User: The target is a DUF7344 domain-containing protein from Haloarculaceae.

Target sequence: MDALADFQRRKLLVALLEHNPQDDAPVVIADSESESDAVDRLVSMHHVHLPKLADYGFIEWNQDTHEVIKGPKFDEIRPLLELLDNHEDELPADWL

Starting minibinder: SPEARRRLRRLFNEFIDYYVRRKGLPELLYYRVFYKVQKRFSKLPSDMPLDRLTEIEIEIASKVTGAPVEEVRRDYEEFLRRL

Computed backbone of the complex, before any changes:
């Protein structure tokens, strides 16, 4: 499942499981992260991850409002996302 | 309120997206402003007045883009009037 092969994609999809909408950019969480790494993550989110998830049909991305909502095919992946979310305690800390 | 702060950040992000595109600046500058504002806001008291937060955003955008603070402020105020 390519949609779940990336940390940023997993985190966004699980967040959408809880509610719409989500922001199209992640919140910066670590003071130790360099600006260059954080900017690379933001660029990858907009130029790789969101386009990929939208192309699969799992999200709809409104670039004008910077919002992401569940797409028409989100329910196809929902059971797997719920499985991951329900076992968060058993996953490595950086998985979700 | 946390909701008011989120709306303030979103509005400024929309402005910076518009600003870099209109001025022909590199898209990378939008992401740098975004990152610096989020990082700075995460360290600020939750009860800081919104007008103080707006000035911080303008100062960051000025430093990242190289534009004078007064020009950024004026352009942001004009952007807000057009909403």
């Amino acid at each position: 499942m390519d949609a779940l092969a990336d940390f940023q994609r997993r985190k966004l999809l699980v967040a959408l499981l809880e509610h719409n909408p989500q922001d199209d950019a992640p919140v910066v969480i670590a003071d130790s992260e360099s600006e260059s790494d954080a900017v690379d993550r933001l660029v990858s989110m907009h130029h790789v991850h969101l386009p990929k998830l939208a192309d699969y049909g799992f999200i709809e991305w409104n670039q004008d409002t910077h919002e992401v909502i569940k797409g028409p095919k989100f329910d196809e992946i929902r059971p797997l996302l719920e499985l991951l979310d329900n076992h968060e305690d058993e996953l490595p800390a950086d998985w979700l | 309120s946390p909701e008011a702060r989120r709306r303030l950040r979103r509005l400024f992000n929309e402005f910076i997206d518009y600003y870099v595109r209109r001025k022909g600046l590199p898209e990378l500058l939008y992401y740098r402003v975004f990152y610096k504002v989020q990082k700075r806001f995460s360290k600020l008291p939750s009860d800081m007045p919104l007008d103080r937060l707006t000035e911080i955003e303008i100062e960051i955008a000025s430093k990242v883009t190289g534009a004078p603070v007064e020009e950024v402020r004026r352009d942001y105020e004009e952007f807000l009037r057009r909403l």

All structures and binding outcomes here are computed predictions, not measurements.

The first round is Y35R+M48I. Binder Tyr35, on helix 2, rests against target Val28, Glu35 and Ala38, while binder Met48, in a loop, has no lasting contact. Is binding tightened or loosened?

Model: Loosened, by the look of the prediction. The variant cannot be placed reliably on the target, so its contacts are unknown. Losing the aromatic ring is a plausible cause, though the two substitutions are not separated. Neither is kept.

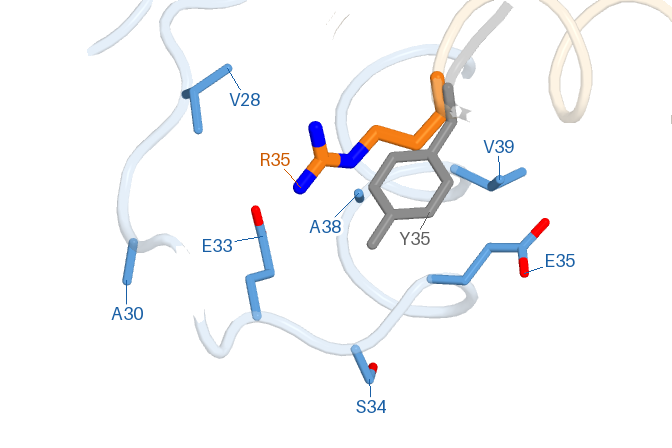
Y35R, with the old side chain gray, the new one orange, and target residues including Val28, Glu35 and Ala38 blue. Here and below, any dashes link polar atoms that lie close in one sampled model; the discussion ignores those that don't recur across predictions.

User: Binder Glu14, on helix 1, only grazes target Asp64 and His66. Does E14R lose or gain affinity relative to the starting design?

Model: It gains predicted affinity and becomes the best design so far. Arg14 lies against target Thr65. Elsewhere, binder Tyr30 meets target His66, and binder Gln38 hydrogen-bonds to the backbone of target Val27. A positive side chain probably suits the neighborhood of acidic Asp64 better than a negative one.

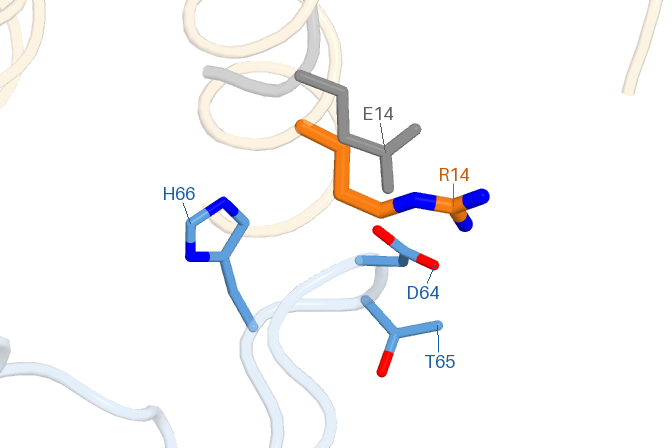
E14R beside target Asp64, Thr65 and His66.

User: How does R6M+D17V look for binding? On helix 1, Arg6 brushes target Asp23, and Asp17 contacts target His66 and hydrogen-bonds to it.

Model: Promising: modelled binding improves, and both substitutions carry forward. Met6 has no stable contact, and Val17 only skims His66. Binder Arg9 takes over from Arg10 in a salt bridge with target Asp23, while binder Asn13 and Arg14 settle against target His66 and Asp64, respectively. Binder Tyr30 and Phe34 let go of target His66 and Leu42. Helix 1 may sit better overall, but this round alone cannot credit either substitution.

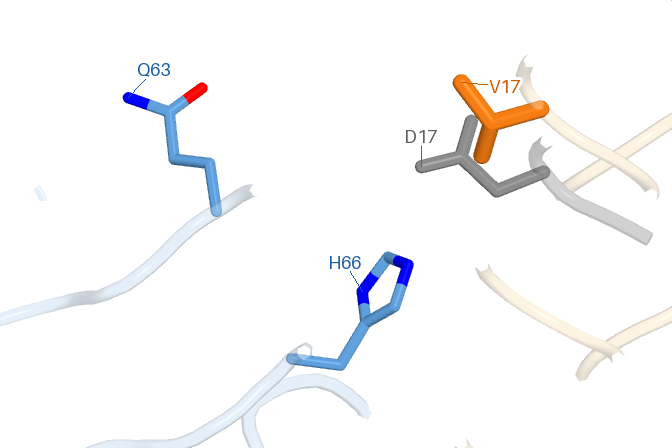
D17V near target Gln63 and His66.

User: On helix 2, Tyr35 now touches target Val27, Glu35 and Ala38, while binder Gln38 hydrogen-bonds to the target backbone at Ala25 and Val27. With Y35V+Q38W, is binding tightened or loosened?

Model: Loosened, according to the model, so the pair is dropped. Val35 meets target Ile29, Glu35, Ala38 and Val39, and Trp38 lies against target Pro26, Ile29 and Ala30. The backbone hydrogen bonds disappear, and the new packing presumably fails to make up for them, for the tyrosine ring, or for both.

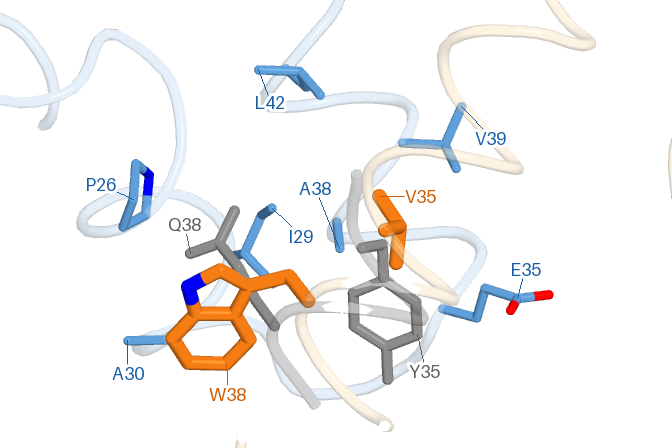
Y35V+Q38W with target Pro26, Ile29, Ala30, Glu35, Ala38 and Val39.

User: Also on helix 2, Lys36 forms a salt bridge with target Glu35, and Lys39 leans on target Ile29. Does K36R+K39Y lose or gain affinity?

Model: It is predicted to gain, making it the best design so far. Arg36 keeps the salt bridge and also presses against Glu35, while Tyr39 contacts Ile29. Arginine may offer the acid a broader surface, and a ring probably suits the nonpolar isoleucine better than lysine does. Their separate contributions are unknown.

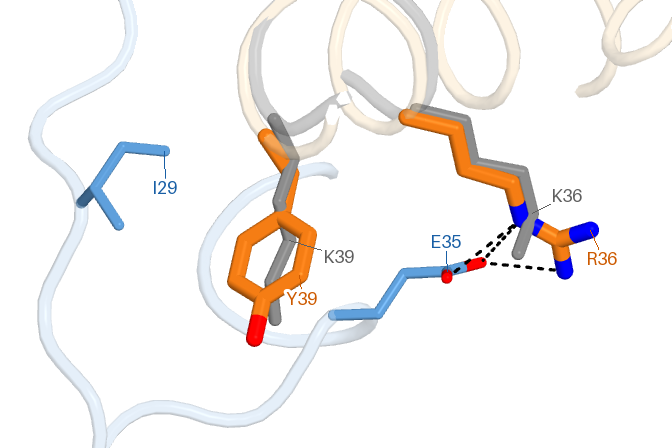
K36R+K39Y beside target Ile29 and Glu35.

User: How does Y35L+E57F look? Binder Tyr35 still sits against target Val27, Glu35 and Ala38, and Glu57, on helix 3, has no regular partner on the target.

Model: Very poor; computed binding deteriorates sharply, and neither is kept. Leu35 touches target Val28, Ala38, Val39 and Leu42, while binder Phe57 stays out of the interface. These contacts do not explain so large a loss. Leucine may fit less well than tyrosine, or Phe57 may disturb the binder itself.

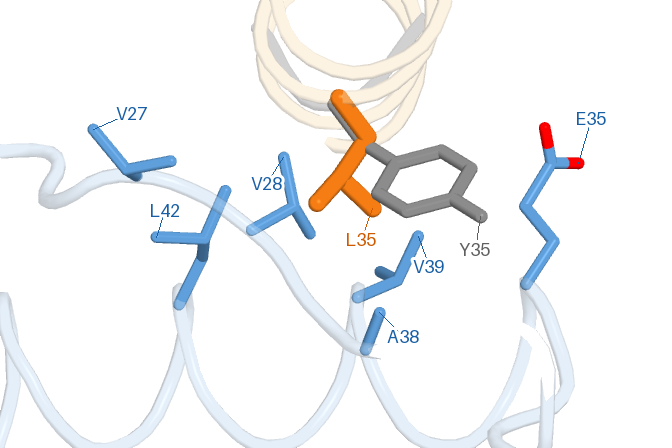
Y35L among target Val27, Val28, Glu35, Ala38, Val39 and Leu42.

User: Asn13, on helix 1, contacts target His66, and Phe34, on helix 2, rests on target Ala25. Does N13Y+F34N tighten or loosen binding?

Model: It loosens it greatly in the prediction, so the best design so far stands. Tyr13 still contacts His66, but Asn34 hardly reaches target Ala25 and Leu42. Swapping a large nonpolar ring for a small amide is the likelier problem, although Tyr13 may contribute.

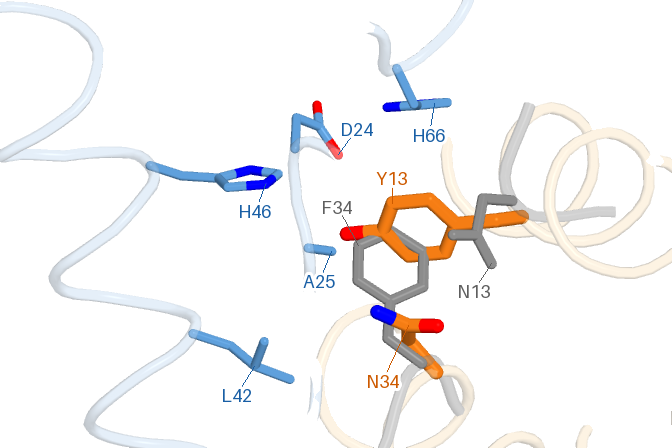
N13Y+F34N with target Ala25, Leu42, His46 and His66.

User: Does N13D+Y39F lose or gain affinity? Binder Asn13 touches target His66, and binder Tyr39 touches target Ile29.

Model: It loses predicted affinity and is set aside. Both new side chains keep those partners, but binder Arg14 loses a hydrogen bond to the backbone of target Asp64, and binder Phe34 leaves target Ala25. Added negative charge might unsettle helix 1 near the acidic target loop, though the missing tyrosine hydroxyl could also matter.

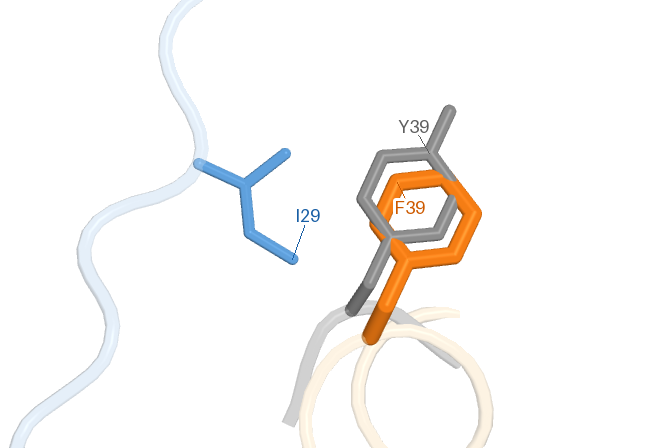
Y39F next to target Ile29.

User: How does V17D look for binding? It puts aspartate back where binder Val17 skims target His66.

Model: Very poor; modelled binding falls steeply, and Val17 stays. Asp17 regains its hydrogen bond to His66, but binder Asn13 loses that histidine, and binder Arg14 loses both its packing and its backbone hydrogen bond with target Asp64. One hydrogen bond apparently comes at the expense of a better arrangement nearby. This single substitution also suggests that D17V helped in the earlier pair.

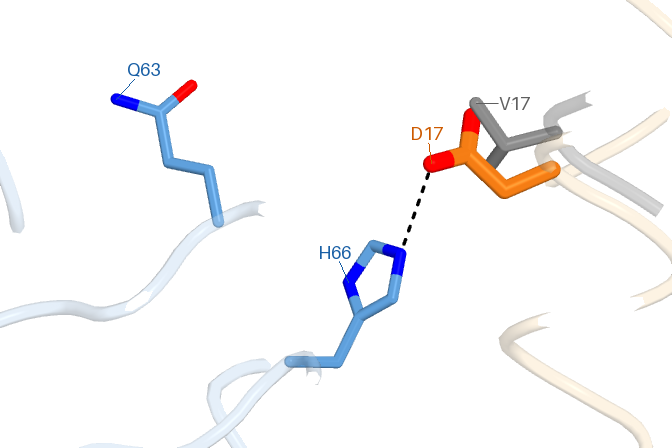
V17D near target Gln63 and His66.

User: Binder Phe34 lies on target Ala25, and binder Arg36 pairs with target Glu35. With F34D+R36L, is binding tightened or loosened?

Model: Much loosened, the prediction suggests, and the pair is discarded. No dependable bound arrangement emerges. The variant removes both a nonpolar ring and a salt-bridging charge while adding an acid near an already acidic surface, any of which could hurt.

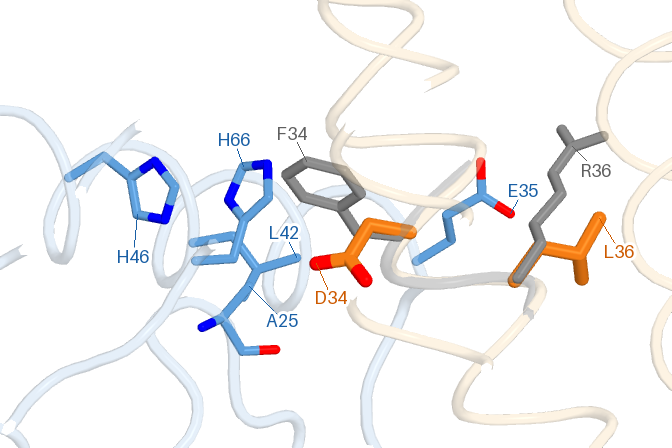
F34D+R36L overlaid on the earlier design's pose, with target Ala25, Glu35 and Leu42.

User: On helix 1, Arg10 touches target His66 and forms a salt bridge with target Glu67, while Asn13 also meets that histidine. Does R10P+N13Y lose or gain affinity?

Model: It is expected to lose a great deal and is not carried forward. Its placement is too uncertain to read contacts from. Proline cannot make the salt bridge and tends to break helices, a likely explanation, though Tyr13 may share the blame.

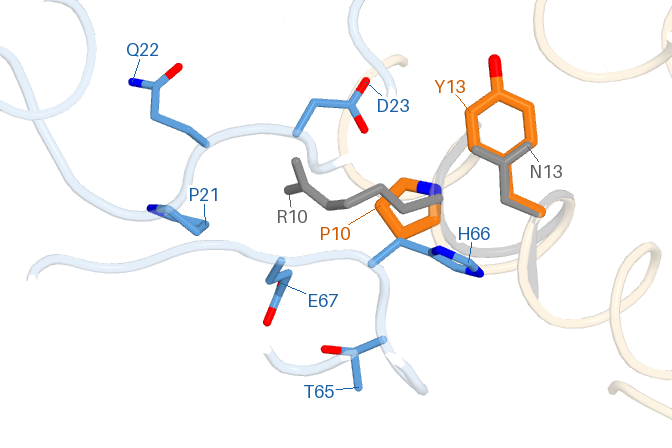
R10P+N13Y overlaid on the earlier design's pose, with target Asp23, His66 and Glu67.

User: How does F34V look on its own, replacing the binder ring that rests on target Ala25?

Model: Poor; predicted binding deteriorates, so Phe34 remains. Val34 contacts target Leu42 instead, and target Val27 loses both its contact with binder Tyr35 and its backbone hydrogen bond with binder Gln38. Valine is nonpolar but may be too small to keep this stretch of helix 2 seated.

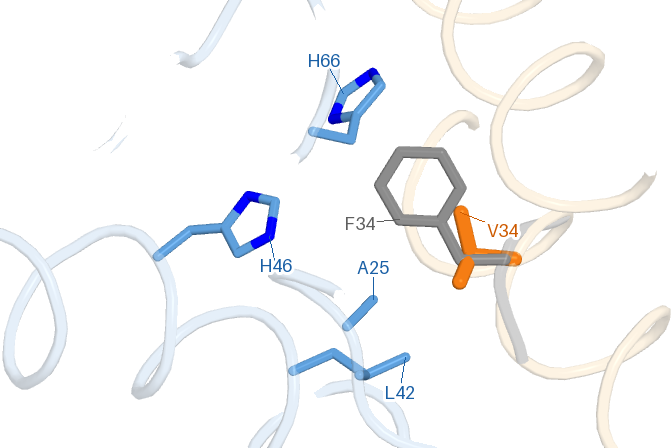
F34V with target Ala25, Leu42, His46 and His66.

User: On helix 2, Leu28 lightly brushes target Val39, and Tyr35 contacts target Val27, Glu35 and Ala38. Does L28Y+Y35F tighten or loosen binding?

Model: It loosens it markedly in the model, and both are dropped. Tyr28 finds no lasting partner, while Phe35 keeps Glu35 and Ala38 but loses Val27. Binder Tyr31 gains a hydrogen bond to target His47, and binder Phe34 slips off target Ala25. Extra bulk at position 28 or the missing hydroxyl at 35 may shift the helix.

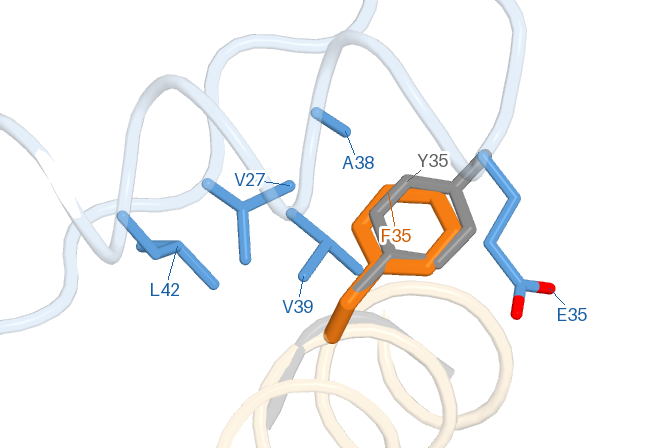
Y35F beside target Val27, Glu35 and Ala38.

User: Does F34Y+R36V lose or gain affinity? It changes the binder's ring on target Ala25 and its salt bridge to target Glu35.

Model: It loses heavily in computed affinity and is not adopted. The model gives no trustworthy complex. Valine cannot pair with the target's glutamate, and the added hydroxyl at position 34 may fit badly, but the two effects cannot be told apart.

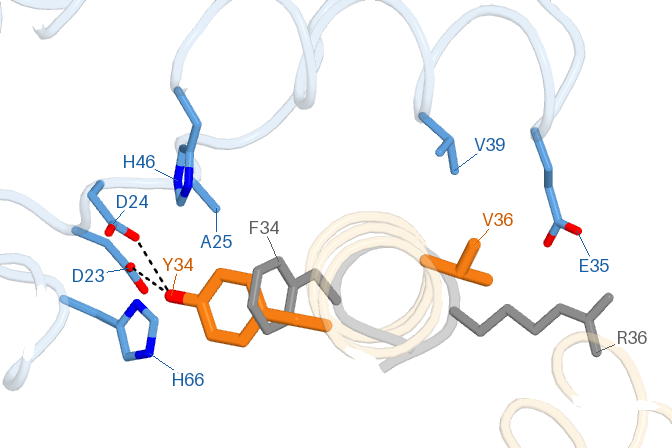
F34Y+R36V with target Asp23, Asp24, Ala25 and Glu35.

User: How does R9Y+L28F look for binding? Arg9, on helix 1, forms a salt bridge with target Asp23, and binder Leu28 just reaches target Val39.

Model: Very poor; predicted binding drops far below the best design so far, which stays. The binder's position is unreliable, so any reason is tentative. Tyrosine gives up the charge pairing, and phenylalanine may be too bulky at position 28.

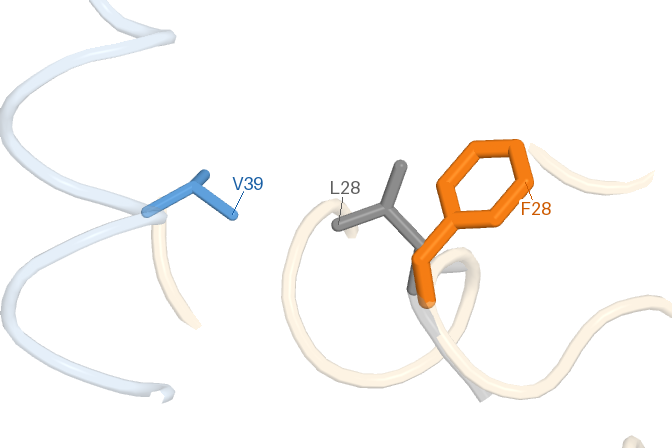
L28F overlaid on the earlier design's pose, beside target Val39.

User: With F34Q, again replacing the binder ring against target Ala25, is binding tightened or loosened?

Model: Greatly loosened, by the look of the prediction, so Phe34 is retained. Gln34 makes only glancing contact with Ala25. Binder Tyr31 gains a hydrogen bond to target His47, but binder Arg14 loses its bond to the backbone of target Asp64. Since valine costs less, this site probably prefers a nonpolar side chain, ideally one of phenylalanine's size.

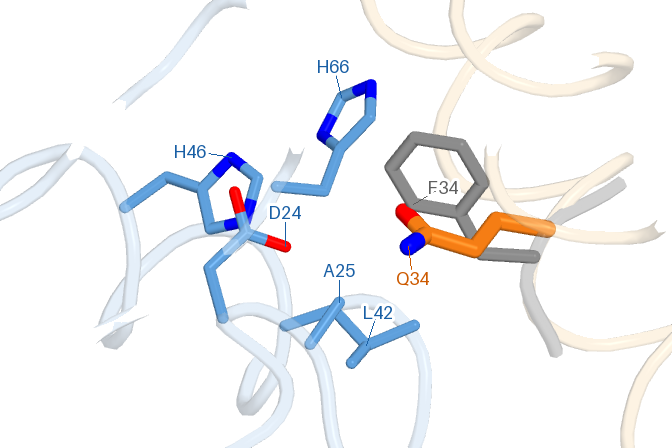
F34Q with target Asp24, Ala25, Leu42, His46 and His66.

User: Which design comes out best overall?

Model: The one carrying R6M+E14R+D17V+K36R+K39Y. It is predicted to bind far better than the starting design, and its interface is modelled with confidence.

Its sequence: SPEARMRLRRLFNRFIVYYVRRKGLPELLYYRVFYRVQYRFSKLPSDMPLDRLTEIEIEIASKVTGAPVEEVRRDYEEFLRRL

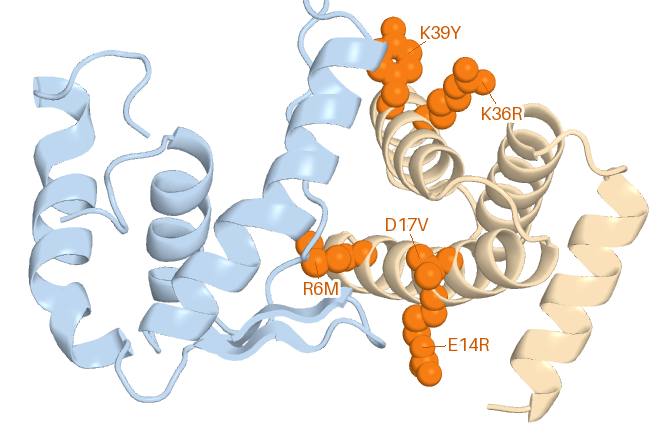
The whole final complex, with the target pale blue, the binder pale orange, and side chains that differ from the start as orange spheres.

User: What does this target want from a binder?

Model: The predictions favor positive side chains facing its acidic residues. On helix 1, Arg9 and Arg10 pair with target Asp23 and Glu67, and Arg14 lies along target Asp64 and Thr65. On helix 2, Arg32 and Arg36 both pair with target Glu35.

They also favor an aromatic face on helix 2: Tyr31 against target Leu42, Val43 and His46, Phe34 on target Ala25, Tyr35 on target Val27, Glu35 and Ala38, and Tyr39 on target Ile29. Hydrogen bonds run from binder Gln38 to the target backbone at Ala25 and Val27, and from binder Glu27 and Tyr31 to target His47 and His46. Binder positions 27, 31 and 32 are never varied, so their roles rest on modelled contacts alone. Near target His66, the binder's neutral Asn13 and Val17 are favored.

The clearest things to avoid, judging from single substitutions, are aspartate at binder position 17 and a small or polar replacement for Phe34. Paired substitutions argue less directly against replacing Tyr35 or Gln38, removing the salt-bridging arginines, placing an aromatic ring at position 28, or putting proline in helix 1.